The target is a DUF2591 domain-containing protein from Rhizobium.

Target sequence: MNIVDVIKDLNSANEGTRVLDEQLAQLLGWARRTKSLSDVSKGEKKAKEPWHSGDSPDPRKVPFYTSNLGHAFQFAEELCPRARLGSSWEDRRGSARINDDRYVQAATPQIALCIAALMTAMRGGLFSQPSS

Starting nanobody (both chains are numbered sequentially): QVQLQESGGGVVGPGGSLRLACAFSGRDTVVVRLAWFRQTPGEERDFVAAIWLVGGRTSYGDFVEGRFTITRDNAKNTVNLQMNFLKPEDTADYYCAARSPDSSGDSFDYWGQGTQVTVSS

All structures and outcomes described here come from computation, and none has been measured.

## Variant 1: S59->Y

The starting design is the first parent. Its S59, in CDR2, only grazes target D55. With S59->Y, predicted binding is sharply reduced. No reliable pose emerges, perhaps because an aromatic ring needs more room than this site offers.

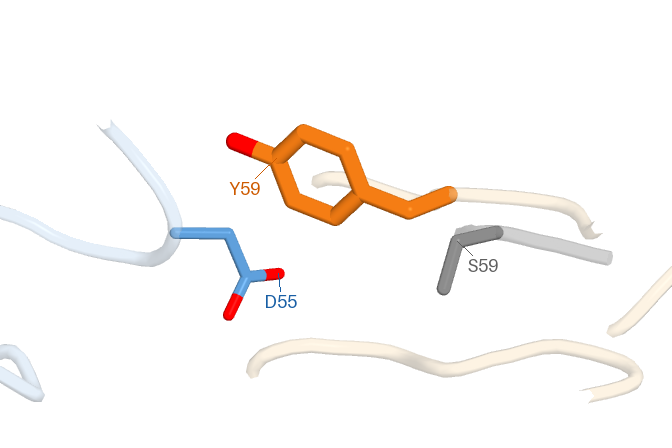
S59->Y near target D55, with the old side chain gray, the new one orange and target residues blue. In every panel, a dashed line is a polar contact in that particular model; the text follows the consensus of the predictions, so the two can differ.

## Variant 2: P101->I

In CDR3, P101 rests against target M1, Q26 and L27, and its backbone hydrogen-bonds to Q26. The swap P101->I comes out far behind in the prediction. The complex cannot be modelled with confidence. Isoleucine is also hydrophobic, so the loop may depend on the way proline restrains the backbone.

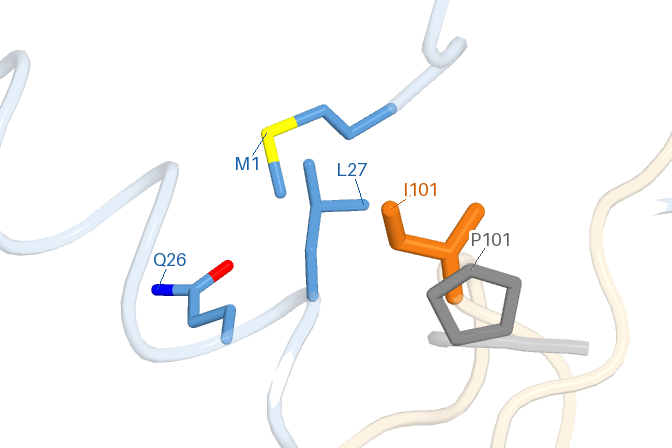
P101->I beside target M1, Q26 and L27.

## Variant 3: W52->F, L53->Y, S59->A

These swaps all lie in CDR2. W52 covers target G29, G54 and D55 and hydrogen-bonds to D55, while L53 brushes target L126 and S59 brushes D55. Predicted binding is reduced.

F52 keeps the packing but lacks tryptophan's ring NH, and the hydrogen bond goes. Y53 meets target L126 and F127, bonding to the L126 backbone, and A59 remains marginal. Binder R57 gains a salt bridge to target E78, while binder R72 loses its bond to L126. The missing D55 bond may matter, but no swap is isolated.

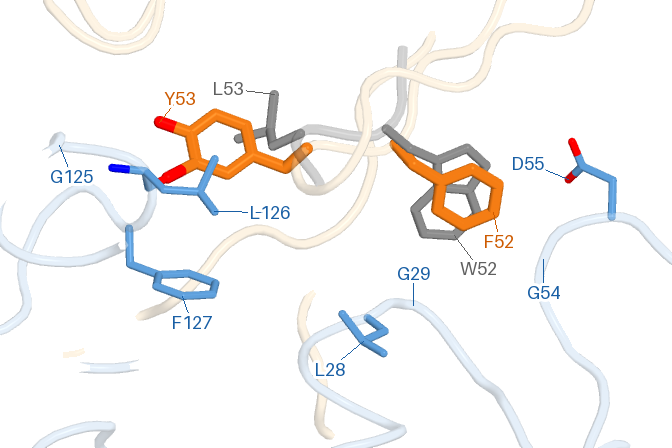
W52->F and L53->Y among target G29, G54, D55, L126 and F127.

## Variant 4: L53->D

Tested alone, L53->D changes the parent's leucine at the edge of target L126. The variant falls far behind in the prediction. It has no dependable pose, plausibly because a carboxylate is costly to bury beside the target's hydrophobic L126 and F127.

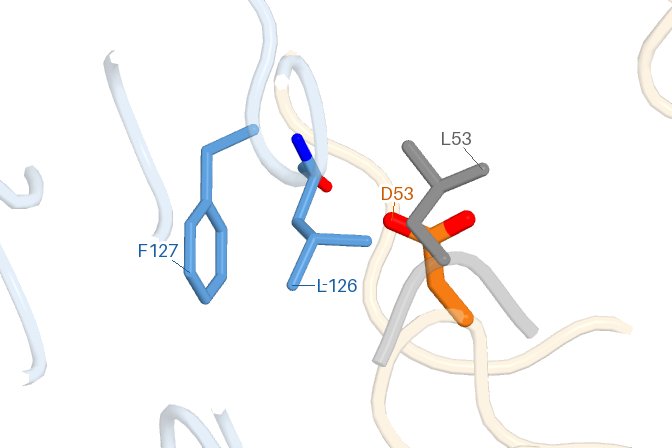
L53->D near target L126 and F127.

## Variant 5: G26->N, V30->R, G105->M

In CDR1, G26 skims target S128 to P130, and V30 nestles against target I3 and F127. G105, in CDR3, lightly touches target T34. Together the swaps greatly reduce predicted binding. The model finds no convincing placement. A long, charged arginine may suit the nonpolar site poorly, though losing either flexible glycine could also be responsible.

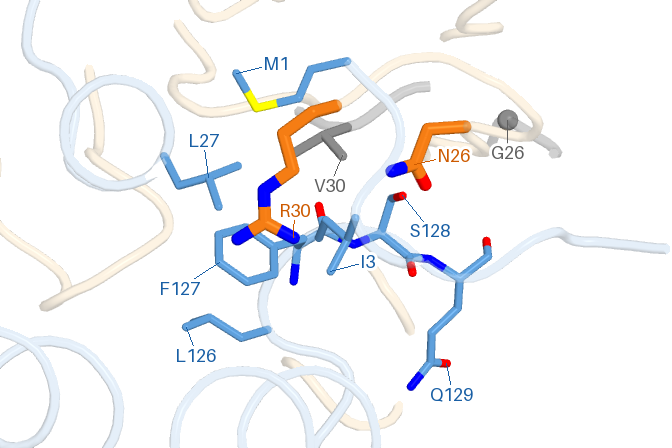
V30->R and G26->N laid onto the parent's pose, near target I3, F127, S128 and Q129.

## Variant 6: D28->Q, T29->I, R33->K

Within CDR1, D28 has a faint contact with target M1, the T29 backbone hydrogen-bonds to target S128, and R33 forms a salt bridge with target D55. Predicted binding is improved, and this variant becomes the parent.

Q28 now leans on S128, I29 only skirts target F127 to Q129, and K33 preserves the salt bridge. In the framework, F24 leaves S128 and R72 loses its bond to target G125. These contacts do not clearly explain the gain, and no single swap can be credited.

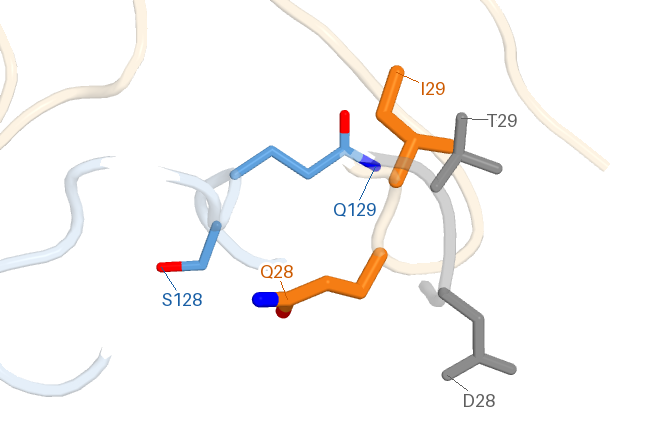
T29->I and D28->Q beside target S128 and Q129.

## Variant 7: D102->S

D102, in CDR3, lies against target M1 and hydrogen-bonds to its backbone. D102->S comes out behind in the prediction. Serine leaves M1 and makes only glancing contacts. Binder S103 picks up a bond to target Q26, but P101 loses both its own Q26 bond and its contact with target L27. Aspartate probably secures the loop at the target's N-terminus.

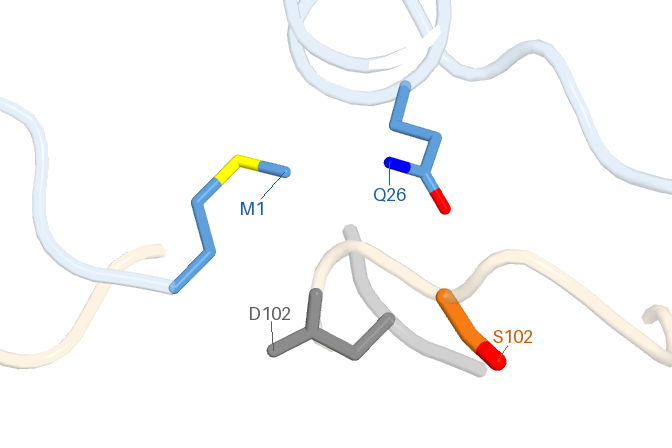
D102->S near target M1 and Q26.

## Variant 8: R27->N, K33->A, D106->R

The parent's R27, in CDR1, has no lasting contact, K33 pairs with target D55, and D106, in CDR3, grazes target R33. This combination reduces predicted binding.

N27 just reaches target P130, and A33 gives up the salt bridge. R106 bonds to the D55 backbone and binder S59 also bonds to D55, while W52 loses its bond there. The new bonds may be poor substitutes for the charge pair, although the swaps cannot be judged separately.

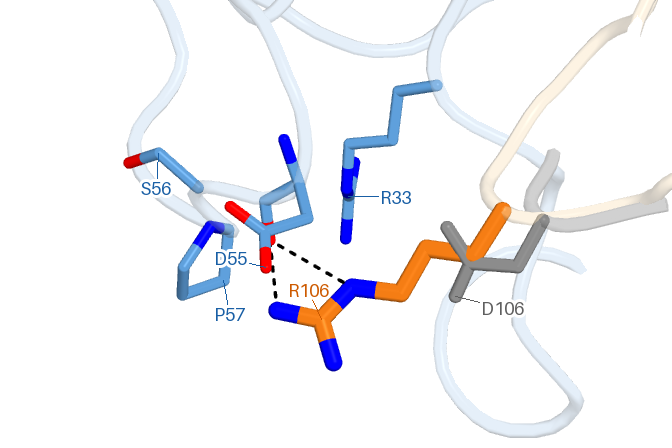
D106->R among target R33, D55, S56 and P57.

## Variant 9: G26->N, V32->T, D102->V

Here the swaps affect G26, which brushes target Q129, V32 in CDR1, which sits on target L27, and D102, which holds target M1. Predicted binding is heavily reduced. No trustworthy pose remains. Valine cannot make aspartate's hydrogen bond and threonine brings polarity to a hydrophobic contact, but G26->N, shared with variant 5, is also a possible cause.

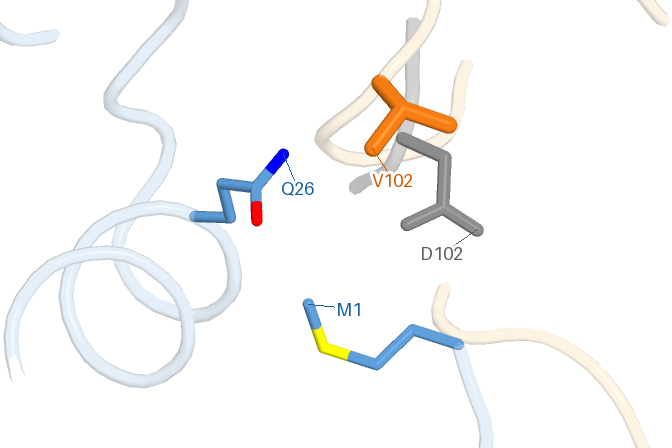
D102->V laid onto the parent's pose, near target M1 and Q26.

## Variant 10: D106->Y

D106->Y puts an aromatic ring where the parent barely reaches target R33. The prediction places it behind the parent. Y106 lies against target H52 and D55 and bonds to the backbone of target S56, so added contacts do not ensure a better prediction. They leave the decline unexplained.

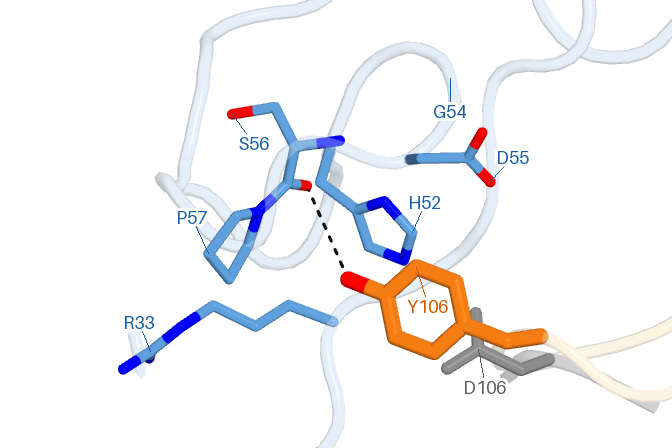
D106->Y among target R33, H52, D55 and S56.

## Variant 11: D106->G

D106->G removes the same side chain, with its slight contact to target R33. This variant comes out ahead in the prediction and is the new parent.

G106 itself only skims target A31 and R32. Binder G105 loses a backbone bond to R32, but R99, also in CDR3, gains hydrogen bonds to the backbone of target G29 and W30. Glycine may give the loop the room or flexibility to seat R99, which would fit the poorer predictions with bulky residues at 106.

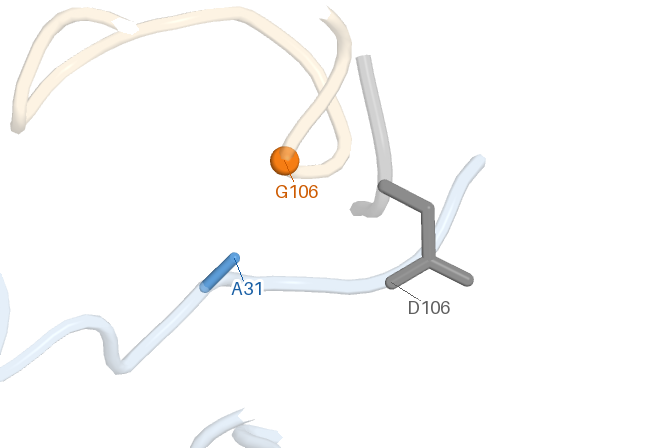
D106->G near target A31, with the old binder laid onto the new pose.

## Variant 12: V54->L

V54, in CDR2, fits among target L28, L79, L126 and F127. Lengthening it with V54->L reduces predicted binding. Leucine keeps most of these neighbours but exchanges F127 for the charged E78, suggesting that this hydrophobic cluster suits the more compact valine.

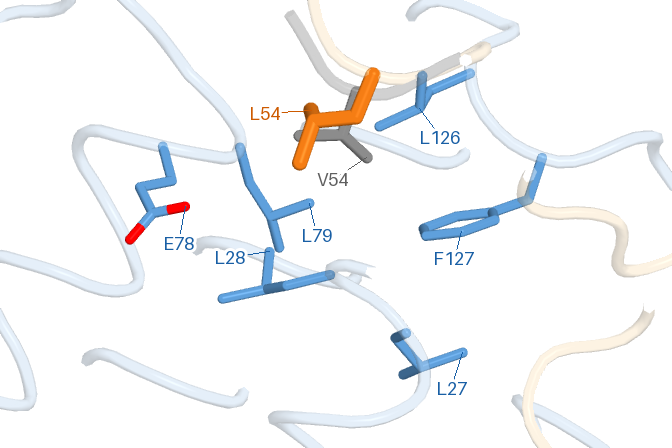
V54->L among target L28, E78, L79, L126 and F127.

## Variant 13: R99->D

The parent's R99 hydrogen-bonds to the backbone of target G29 and W30. After R99->D, predicted binding is severely reduced. The binder has no well-defined pose. Short, negative aspartate cannot donate hydrogen bonds to backbone carbonyls, as arginine presumably does.

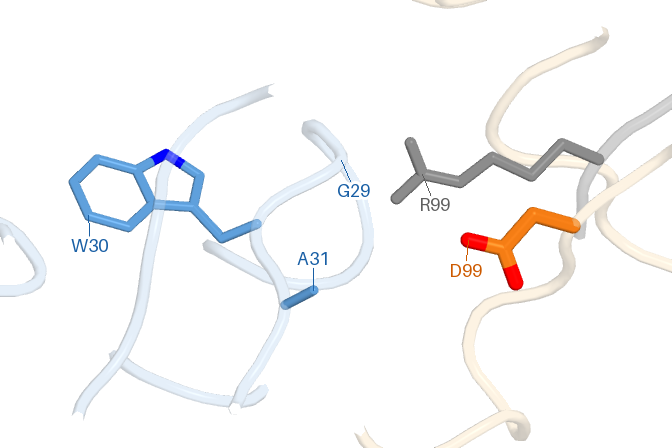
R99->D beside target G29, W30 and A31.

## Variant 14: R99->Q

R99->Q offers a neutral amide in place of the arginine bonded to target G29 and W30. In the prediction it ends up far behind. The pose is again uncertain. Glutamine can donate hydrogen bonds, so reach or positive charge probably matters too.

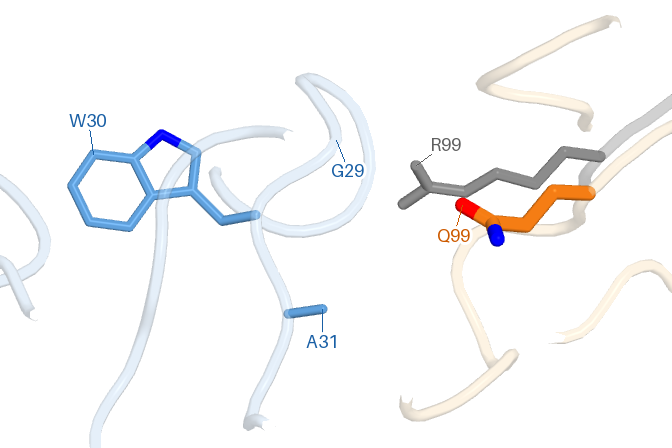
R99->Q beside target G29, W30 and A31.

## Variant 15: W52->R

W52->R replaces the ring that spans target G29, G54 and D55 and bonds to D55. Predicted binding is reduced. Arginine abandons those contacts for a bond to the backbone of target L28 and a salt bridge with target E78. As with F52, the D55 bond is lost, suggesting that tryptophan's pairing of a broad ring with a donor is valuable.

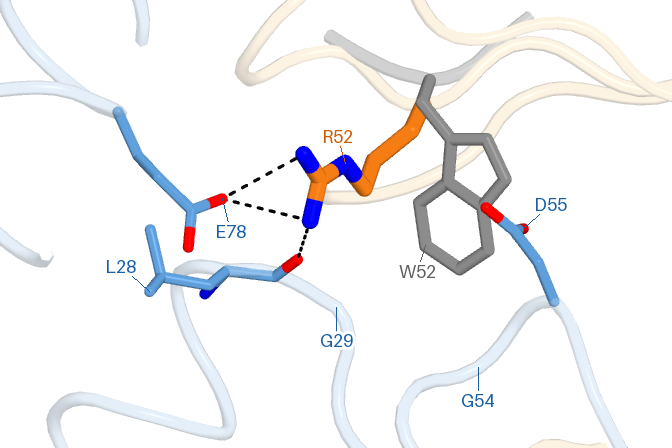
W52->R among target L28, G29, G54, D55 and E78.

## Variant 16: R99->H

R99->H brings an imidazole to the position that bonds to target G29 and W30. It comes out far behind in the prediction. No credible pose is found. Like aspartate and glutamine, histidine is shorter than arginine and lacks its guanidinium group, which can donate several hydrogen bonds at once.

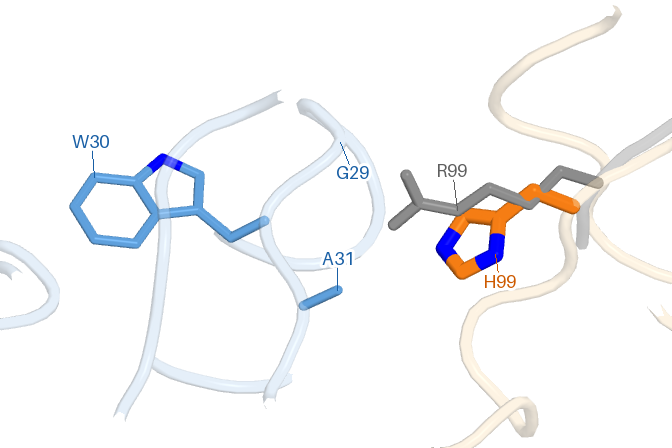
R99->H beside target G29, W30 and A31.

## Variant 17: V30->T

V30 touches target I3 and F127, and V30->T exchanges one of its methyl groups for a hydroxyl. Predicted binding is improved, so the swap is carried forward. Threonine keeps both contacts and adds a hydrogen bond to the I3 backbone. It probably gains by matching valine's shape while satisfying a nearby polar group.

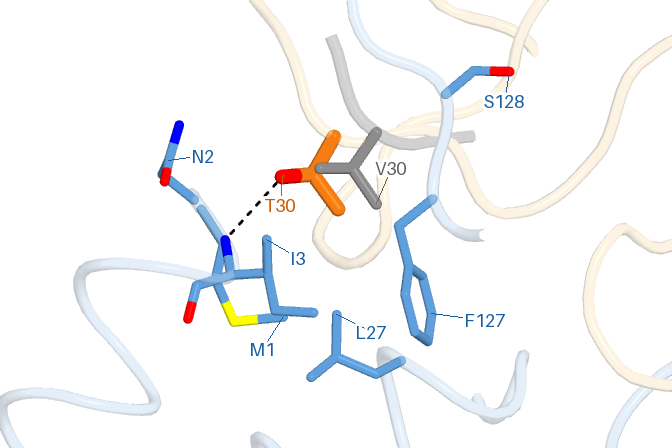
V30->T beside target I3 and F127.

## Variant 18: R27->I, L53->I, P101->Y

In the current parent, R27 has no persistent partner, L53 lies on target L126 and F127, and P101 meets target M1, Q26 and L27. The three swaps leave the variant far behind in the prediction.

I27 takes up target P130, which binder F24 loses, and I53 keeps leucine's contacts. Y101 keeps proline's and makes a backbone bond to Q26, but neighbouring D102 lets go of M1. Losing proline may disturb the loop, as suspected in variant 2, though the other swaps may contribute.

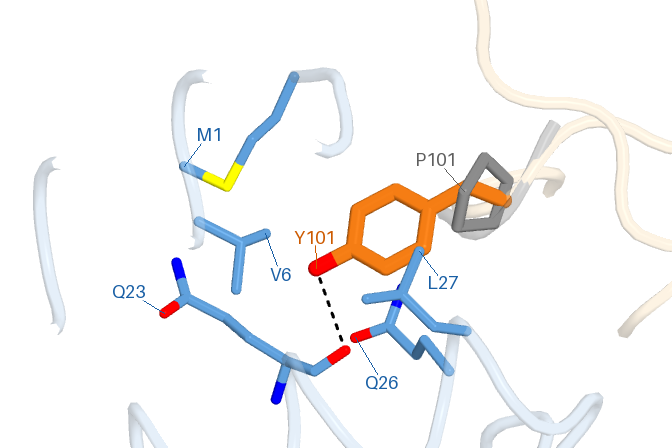
P101->Y among target M1, Q26 and L27.

## What the target wants

The best design is variant 17, carrying D28->Q, T29->I, V30->T, R33->K and D106->G. It comes out far ahead of the start in the prediction, with a confidently modelled interface.

Final sequence: QVQLQESGGGVVGPGGSLRLACAFSGRQITVVKLAWFRQTPGEERDFVAAIWLVGGRTSYGDFVEGRFTITRDNAKNTVNLQMNFLKPEDTADYYCAARSPDSSGGSFDYWGQGTQVTVSS

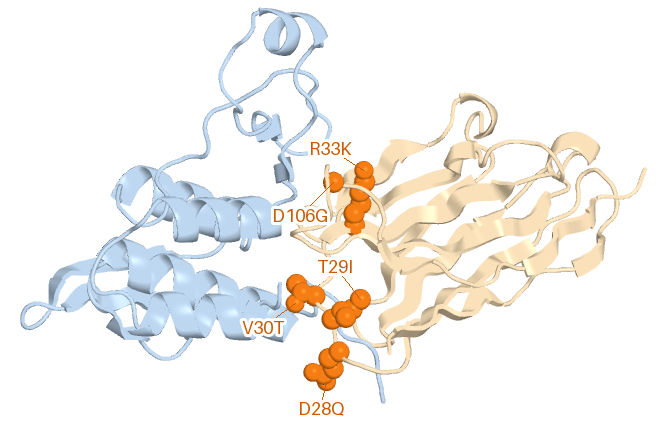
The final complex, with the target pale blue, the binder pale orange and side chains that differ from the start as orange spheres.

The predictions favor compact side chains against the target's hydrophobic surface: binder V54 among L28, L79, L126 and F127, with binder L53 and V32 alongside. At binder position 30, threonine is preferred, combining packing with a bond to the target's I3 backbone.

Around target D55, the favored designs keep a positive residue at binder position 33 and tryptophan at 52. In CDR3, the predictions favor R99 for the backbone of target G29 and W30, P101 and D102 for the region around target M1, and glycine at 106.

They argue against shortening R99, replacing P101, placing an acid at 53, or adding bulk at 54, 59 or 106. New contacts that displace established ones generally do not pay off in these models.